Redesigning a minibinder for a Halothiobacillus protein

The target is the NADH:ubiquinone oxidoreductase intermediate-associated protein 30 domain-containing protein from Halothiobacillus.

Target sequence: MKDLTASLMHTPLFRADDPQTANRWRTADDRVMGGESVAHMAWENQNGKNPGMEQGLCLRGRVSLANRGGFIQIKWPVTAGDLVNIDGYTGLYIHAMGNGEAYNLHLRTRWLWLPWQSYRQTFHAQPQPSYHYFPFDAFEPYKTATPFAPRQLKTIAVVAIGRAFSADVCVHEMGFYARLGDTSD

Starting binder: MKTGLSLEELAEILKELEDVKFEIQELAEEYGGNYELFERYVDEDIVDEFKSPDIKIYFILVKILDPLLKIYDKIKKEYEELKEEEENE

Predicted complex (target, then binder):
């Protein structure tokens, strides 16, 4: 049987070892709406503990369901520069580690109208550094019938949501991926 | 029920609704931004529980978008149906 794991080409948007990209992440949580969840975004130095992931930008905090709440997140505001060559990519990837819990990747586009609409996939943040791949065509629409269009990306978010638990997920790298031979010049 | 408007008239209405949508969203971002689970507050109409005037303003701006989207969806459906009819003639 042929090996069907195509070589993947990563095009990073965020790298933990590039301080110019680290400052683009923003936190959000349910406190402004009266909730009790507190998002902490912290820089971690893993100095030799996890080969290939020496620094990470971490989302941490207790997700609480109190007062109609139940989320914390970090968000990447997408720019036009991020979307150069977007038609050549298969999806998003993250290189991450965490506490084994389930987290979501939520995408929003400029043509969504309501702030609770998104496109979603779930991943488990393994205790060891792992790559996770999110094909564009596998995102599930949430409360929208509008098809997902990668050219219209506005926000990429890593989200802990929907149950009470302690979130701990660190991202070393995030960006787009393609199968080698799929990209054009 | 159809409006009886032409493709050009329907397209103009869609553009005007899109322009208003973007203006409302730009203004709303000054007061809060996007929040997960915010539909619970809209569905339950709990504006008085907000602790900040900025979040109350944000809530009102977002709440206006819901009926505009419903209108937009209806007009867009009619536009696409009429466009198909003209392409099949």
């Amino acid at each position: 049987m042929k090996d069907l794991t195509a070589s993947l080409m990563h095009t990073p948007l965020f790298r933990a070892d590039d301080p110019q990209t680290a400052n683009r992440w923003r936190t959000a949580d349910d406190r402004v709406m009266g909730g009790e969840s507190v998002a902490h975004m912290a820089w971690e130095n893993q100095n030799g503990k996890n080969p290939g992931m020496e620094q990470g930008l971490c989302l941490r905090g207790r997700v609480s369901l109190a007062n109609r709440g139940g989320f914390i997140q970090i968000k990447w505001p997408v720019t036009a520069g991020d979307l150069v060559n977007i038609d050549g990519y298969t999806g998003l990837y993250i290189h991450a580690m965490g506490n084994g819990e389930a987290y979501n990747l939520h995408l929003r586009t400029r043509w969504l109208w309501l702030p609770w609409q998104s496109y979603r996939q779930t991943f488990h943040a393994q205790p060891q550094p792992s790559y996770h791949y999110f094909p564009f065509d596998a995102f599930e629409p949430y409360k929208t019938a509008t098809p997902f269009a990668p050219r219209q990306l506005k926000t990429i978010a890593v989200v802990a949501i929907g149950r009470a638990f302690s979130a701990d997920v660190c991202v070393h790298e995030m960006g787009f991926y393609a199968r080698l031979g799929d990209t054009s010049d | 029920m159809k409006t009886g408007l032409s493709l050009e008239e329907l397209a103009e209405i869609l553009k005007e609704l899109e322009d208003v949508k973007f203006e409302i969203q730009e203004l709303a971002e000054e007061y809060g931004g996007n929040y997960e689970l915010f539909e619970r507050y809209v569905d339950e109409d709990i504006v008085d529980e907000f602790k900040s005037p900025d979040i109350k303003i944000y809530f009102i701006l977002v709440k206006i978008l819901d009926p505009l989207l419903k209108i937009y969806d209806k007009i867009k459906k009619e536009y696409e149906e009429l466009k198909e009819e003209e392409e099949n003639e």

Every structure and every effect on binding described here comes from a computer's prediction of the interface, not from a measurement.

1. Problem: Does N34D+F50L help or hurt? In the binder's loops, N34 rests against target R108 and P115, and F50 against target M33. Solution: It helps, the prediction says. D34 stays against R108 and adds a backbone hydrogen bond with target Q73, while the smaller L50 still covers M33. Binder E39 also gains a salt bridge to target K143. A negative charge may suit the neighbourhood of R108, though either substitution could be responsible. This mutant becomes the parent sequence.

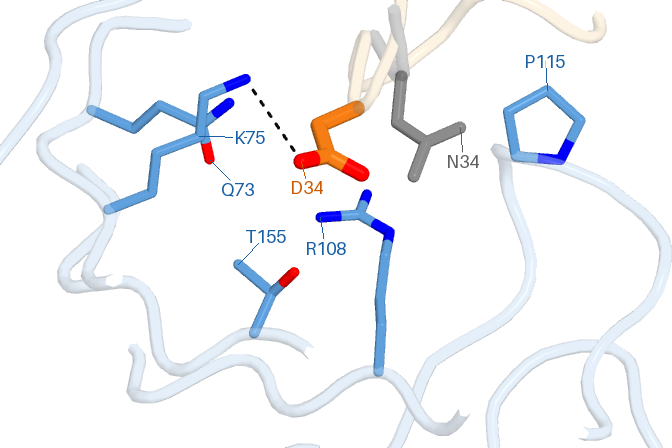
N34D near target Q73, R108 and P115, with the old side chain in gray, the new one in orange and target residues in blue. These views use one predicted model apiece and draw its polar contacts as dashes; the text follows the consensus of the predictions, so the two can differ.

2. Problem: Tell me whether Y41R+I46V+Y72F affects binding. Binder Y41, in helix 2, touches target M33 and hydrogen-bonds to its backbone; I46 meets target R68, and Y72 meets target W113. Solution: It seems to: predicted binding weakens. The binder shifts, and R41 lies against target W116 instead of M33. V46 and F72 keep their old partners, so the lost tyrosine at 41 is the likeliest cause.

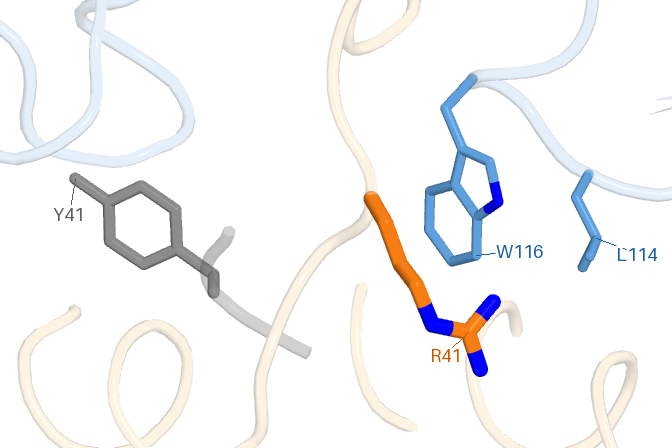
Y41R near target L114 and W116, with the old binder laid onto the new pose.

3. Problem: Briefly, K21L+L37N+E39F and binding? Binder K21, in helix 1, lies against target W111 and W113 and hydrogen-bonds to the backbone of R110 and L112. Binder L37, in a loop, covers target G69, G70, F71 and I161. Binder E39, in helix 2, engages target W116, Y142 and K143. Solution: Predicted binding is severely impaired. No reliable arrangement of the complex emerges, so the damage cannot be traced to any one substitution.

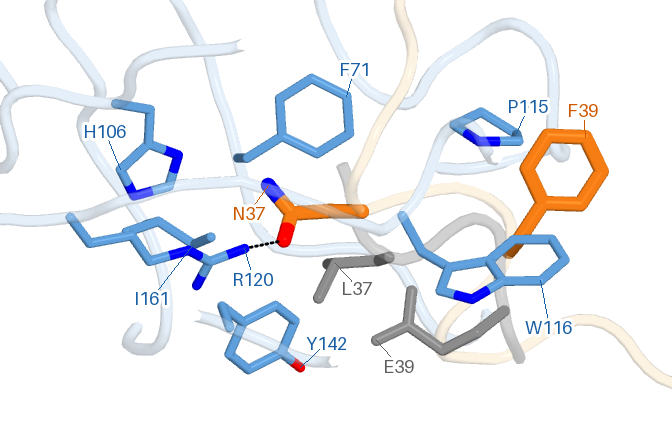
L37N and E39F among target F71, W116, Y142 and I161.

4. Problem: Does E39I+Y41T+L68Y favour binding or disfavour it? Binder E39 makes polar bonds to target Y142 and K143, Y41 holds target M33, and L68, in helix 3, only grazes target W113. Solution: It strongly disfavours it in the prediction, which leaves the binder's placement uncertain. Isoleucine cannot reproduce glutamate's bonds, and threonine lacks tyrosine's reach, so helix 2 plausibly loses both holds.

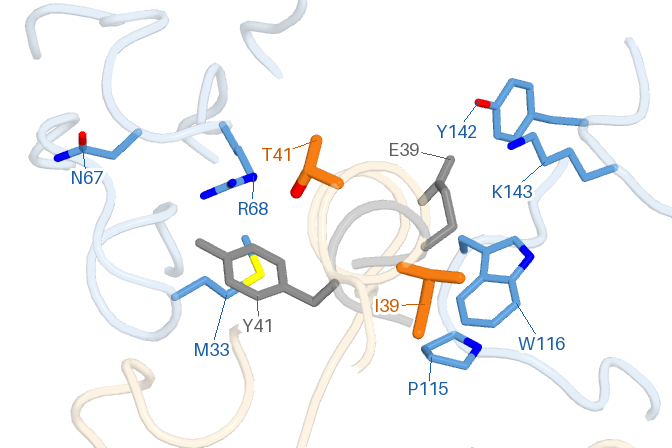
E39I and Y41T laid onto the earlier pose, near target M33, Y142 and K143.

5. Problem: Does K21M+Y35N+R40P make this binder stickier? Binder K21 bonds to the target backbone at R110 and L112, loop residue Y35 touches target V32, and R40 bonds to the target backbone at R68 and G69. Solution: No, it is predicted to be far less sticky, with no dependable docking. Neither methionine nor proline can donate those hydrogen bonds, and proline may also distort helix 2.

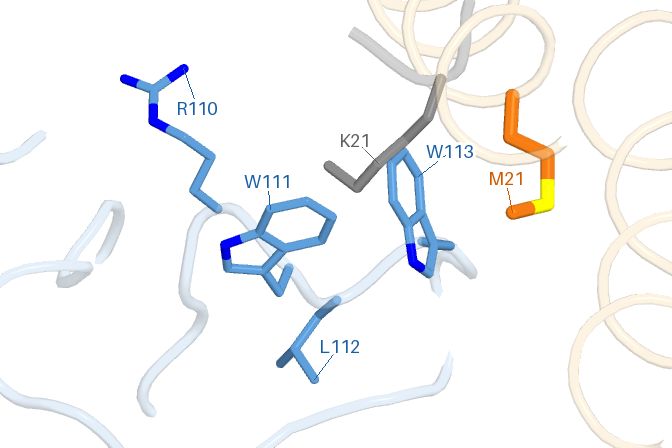
K21M beside target R110, W111, L112 and W113.

6. Problem: Does L37N+D66Y help or hurt? Binder L37 covers the target patch around F71 and I161, while D66, in helix 3, touches target L114. Solution: It hurts modelled binding badly. Y66 reaches target L114 and W116, but N37 merely brushes I161. Nearby, binder E39 loses its hydrogen bond to target Y142, and binder R40 loses those to target R68 and G69. A polar amide probably fits this greasy patch poorly and unsettles its neighbours.

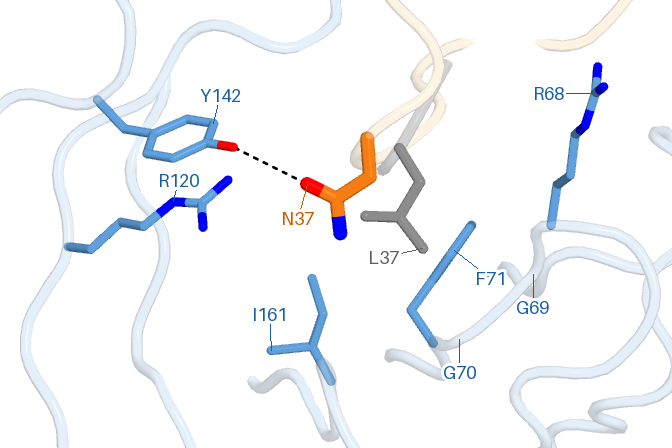
L37N with target G69, G70, F71 and I161.

7. Problem: Tell me whether L17F+K21I+V62Y affects binding. Binder L17 skims target W113, K21 grips the target's R110 to W113 stretch, and V62, in helix 3, sits against target P115 and W116. Solution: It seems to: computed binding weakens greatly. The complex is too uncertain for contacts to be read. Tyrosine may be too bulky for valine's place, and isoleucine cannot supply lysine's hydrogen bonds.

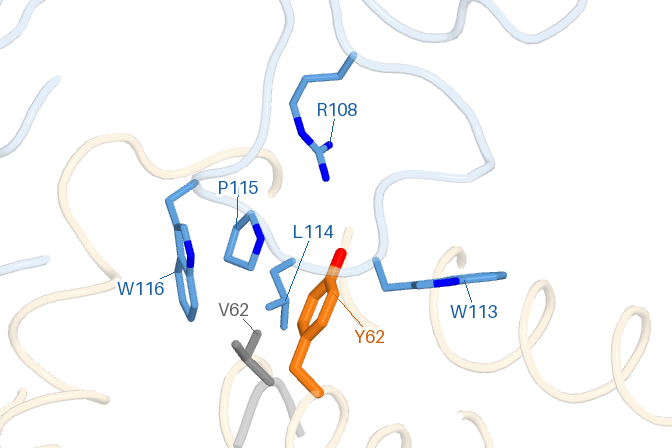
V62Y near target L114, P115 and W116.

8. Problem: Briefly, K21I+D66V+L69F and binding? All three binder positions face one target loop: K21 at R110 to W113, D66 at L114, and L69 at W113 and L114. Solution: The mutant is predicted to impair it. I21 keeps only W113, V66 touches L114 and W116, and F69 retains leucine's partners. Binder Q25 and E39 also lose hydrogen bonds to target W113 and Y142, respectively. Extra hydrophobic surface apparently fails to repay the lost polar bonds.

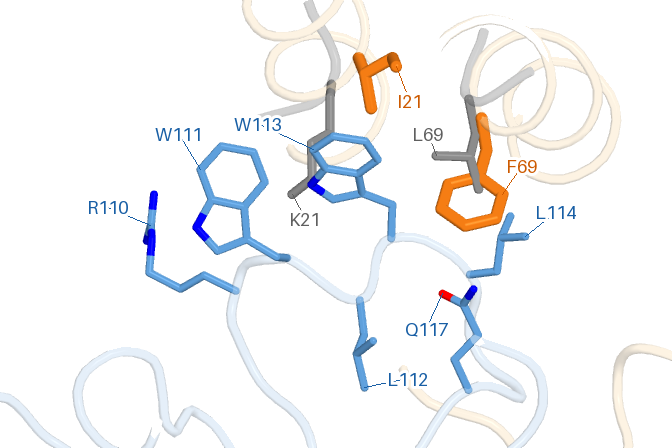
K21I and L69F along the target loop from R110 to L114.

9. Problem: Does K21I+F22Y favour binding or disfavour it? Binder K21 bonds to the backbone of target R110 and L112, and its neighbour F22 leans on target R110 and W111. Solution: It is expected to disfavour it heavily, and no trustworthy bound structure results. Losing lysine is again a suspect, although the added hydroxyl at 22 may carry its own cost.

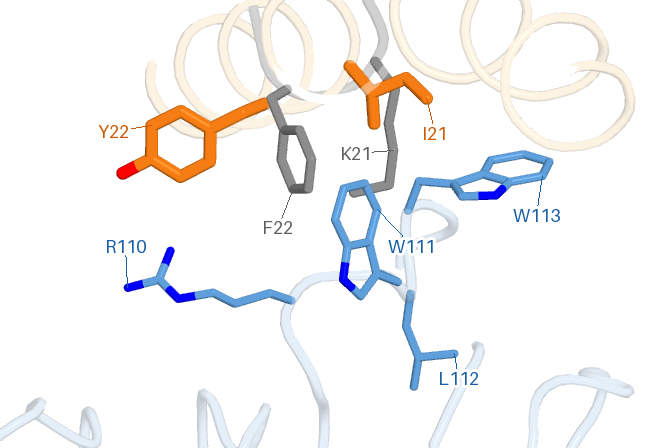
K21I and F22Y beside target R110, W111 and W113.

10. Problem: Does K21L+Y35W make this binder stickier? Binder K21 both lies along and hydrogen-bonds to the target's R110 to W113 stretch, and Y35 touches target V32. Solution: No, much less sticky, by prediction. W35 still meets V32, but L21 keeps only W113, and binder Q25 loses its bond to that residue's backbone. Leucine can mimic lysine's hydrocarbon stem but not its amino tip, which probably matters here.

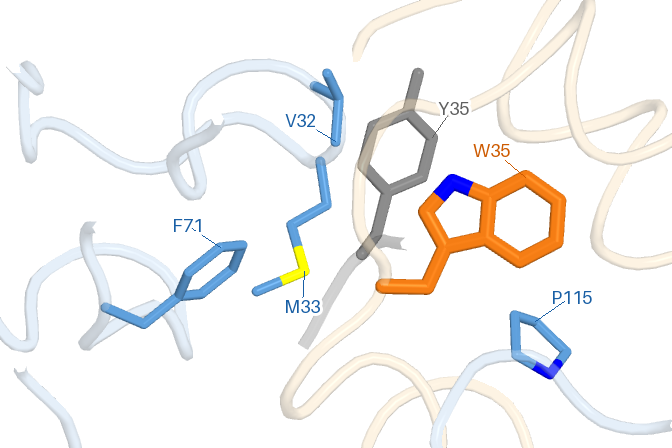
Y35W among target V32, M33, F71 and P115.

11. Problem: Does E44R+L68V help or hurt? Binder E44, in helix 2, forms a salt bridge with target R68, and binder L68 hardly reaches target W113. Solution: Neither: predicted binding is about the same. R44 has no lasting partner, V68 settles against W113, and binder D34 gains a salt bridge to target R108. The E44 bridge looks dispensable, unless these gains mask its loss. The parent sequence stays as it is.

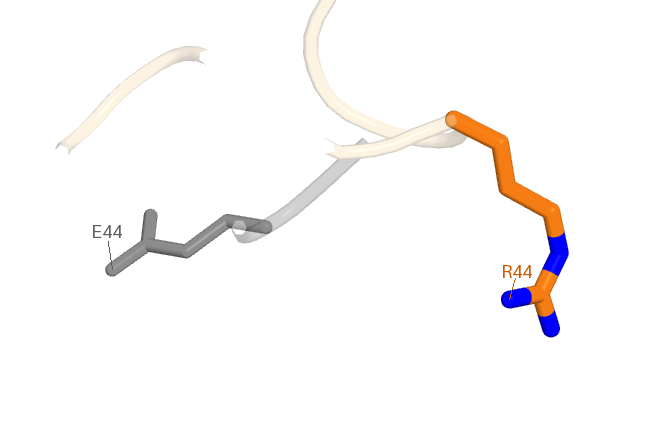
E44R, with the old binder laid onto the new pose and no target residue close enough to draw.

12. Problem: Tell me whether E18M+E39F affects binding. Binder E18, in helix 1, touches target W111, while E39 rests on target W116 and bonds to Y142 and K143. Solution: It seems to: modelled binding weakens sharply. The binder moves, leaving M18 just brushing target W113 and F39 glancing off target M33, R68 and G69. A likely reason is that phenylalanine offers neither charge nor hydrogen bonding to glutamate's former partners.

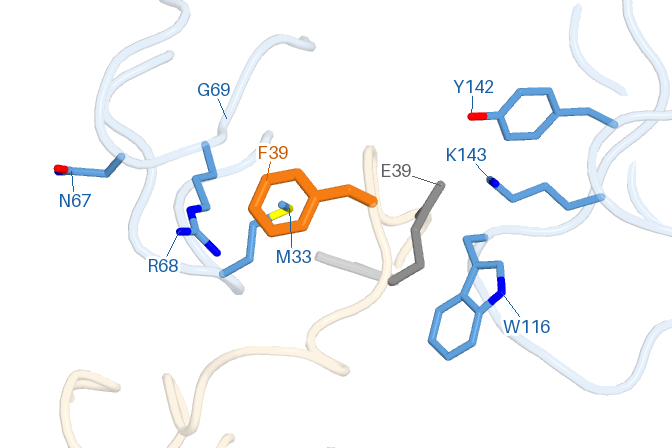
E39F with target M33, R68, W116, Y142 and K143.

13. Problem: Briefly, D34E+V62L and binding? Binder D34 contacts target Q73 and R108, and V62 fits against target P115 and W116. Solution: It greatly impairs computed binding. E34 gives up Q73 but bonds to target K154 and T155, while L62 keeps P115 and loses W116. The salt bridge from binder E39 to target K143 also goes. These trades do not obviously explain so large a drop; one or both sites may be sensitive to side-chain length.

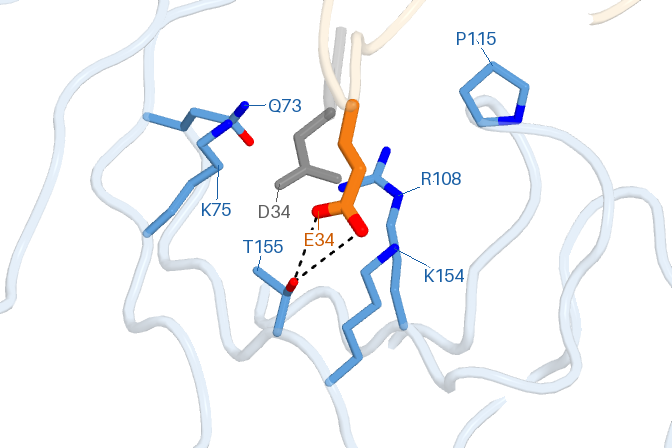
D34E near target Q73, R108, K154 and T155.

14. Problem: Does E29T+Y35L+L50K favour binding or disfavour it? Binder E29, in helix 1, pairs with target K154, Y35 touches target V32, and L50 covers target M33. Solution: It disfavours it, as modelled. L35 keeps V32 and adds a backbone hydrogen bond with target P115, but T29 has no stable contact and K50 only skims target N67. Binder E49 also loses its salt bridge to target R68. The lost charge pairs and packing probably outweigh the gains.

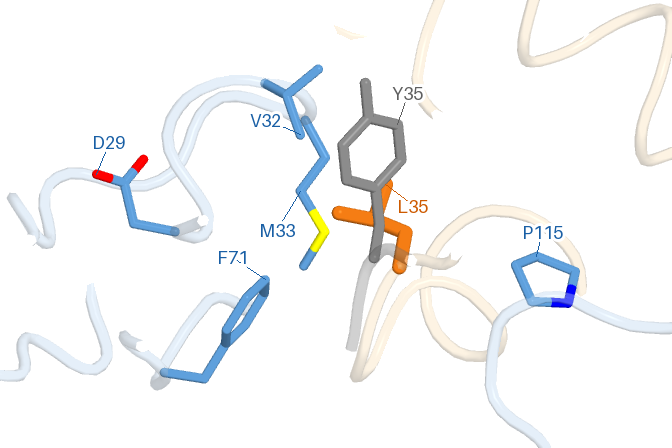
Y35L near target V32, M33, F71 and P115.

15. Problem: Does L37G+L69N make this binder stickier? Binder L37 lies on target G69, G70, F71 and I161, and binder L69 on target W113 and L114. Solution: No, the prediction is far less sticky, without a convincing bound position. Glycine removes a side chain and asparagine makes another polar, presumably stripping hydrophobic contact from separate patches at once.

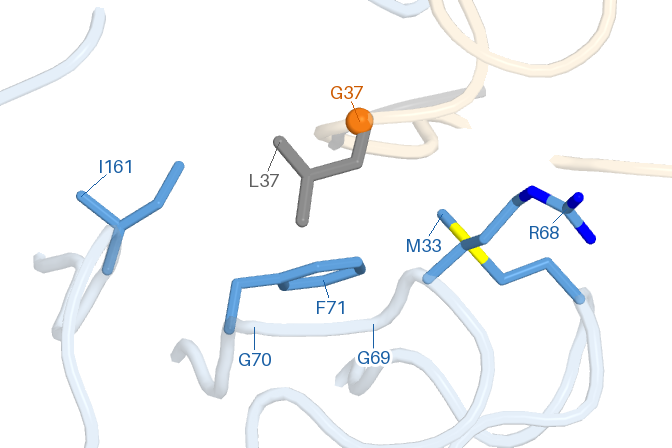
L37G with target G69, G70, F71 and I161.

16. Problem: Does K21M+L37N help or hurt? Binder K21 bonds to the target backbone at R110 and L112, and L37 covers the target's F71 patch. Solution: It hurts predicted binding severely, and the binder cannot be placed reliably. Both replacements roughly preserve size, which suggests that chemistry matters at one or both sites: a hydrogen-bond donor at 21, a hydrocarbon at 37.

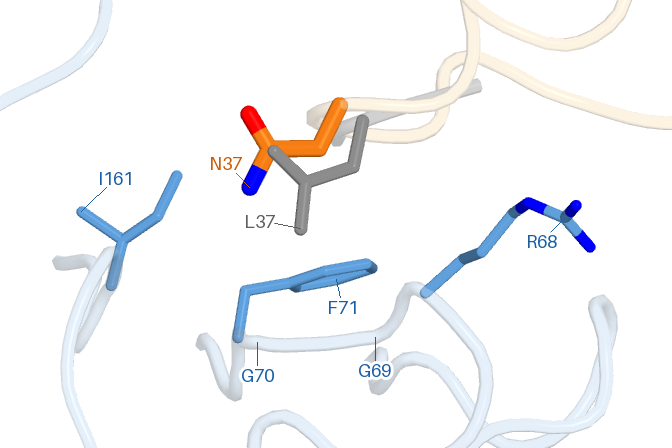
L37N beside target R68, G69, G70, F71 and I161.

17. Problem: Tell me whether L27E+E36P+P53E affects binding. Binder L27 and P53, in helices 1 and 3, have no lasting target contact. Binder loop residue E36 touches target F71 and I161, hydrogen-bonds to H106, and forms salt bridges with R108 and R120. Solution: It seems to: predicted binding improves. P36 gives up those polar bonds and nestles against target F71, Q73 and I161. Binder D34 now pairs with R108, and binder Y35 reaches F71. Proline may stiffen the loop in a useful shape, but the new glutamates could also contribute through the fold or overall charge. All three substitutions are kept.

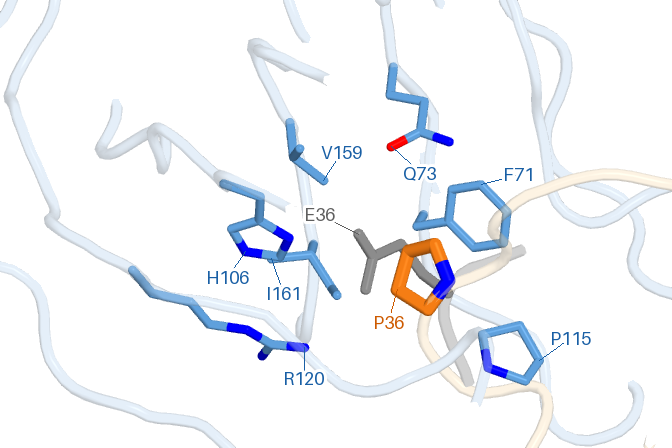
E36P among target F71, Q73, H106, R120 and I161.

The best design is mutant 17, which carries L27E+N34D+E36P+F50L+P53E relative to the start. It is predicted to bind far better than the starting binder, with a confidently modelled interface.

Final sequence: MKTGLSLEELAEILKELEDVKFEIQEEAEEYGGDYPLFERYVDEDIVDELKSEDIKIYFILVKILDPLLKIYDKIKKEYEELKEEEENE

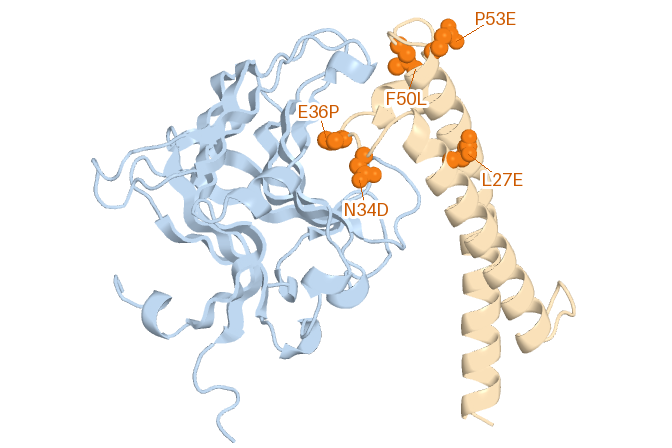
The whole final complex, with the target in pale blue, the binder in pale orange and side chains that differ from the start as orange spheres.

What does this target want? The predictions favour a binder loop that lays nonpolar side chains over target F71 and I161, with leucine at 37 and proline at 36, and a short acidic residue at 34 beside target R108. In binder helix 2, they favour specific polar partners: E39 for target Y142 and K143, R40 for the target backbone at R68 and G69, and Y41 for target M33, which binder L50 also covers.

Along the target's tryptophan-rich loop, from R110 to W116, the predictions favour packing combined with backbone hydrogen bonds. Binder K21 supplies both, Q25 adds hydrogen bonds, and V62 and L69 offer modestly sized hydrophobic surfaces.

They argue against making binder positions 21 or 39 hydrophobic, putting asparagine or glycine at 37, or enlarging 62. Every mutant with such a change has weaker predicted binding, though each also carries other substitutions, so these are patterns rather than isolated effects. Not every salt bridge needs preserving: the final model does without those from binder positions 36 and 44.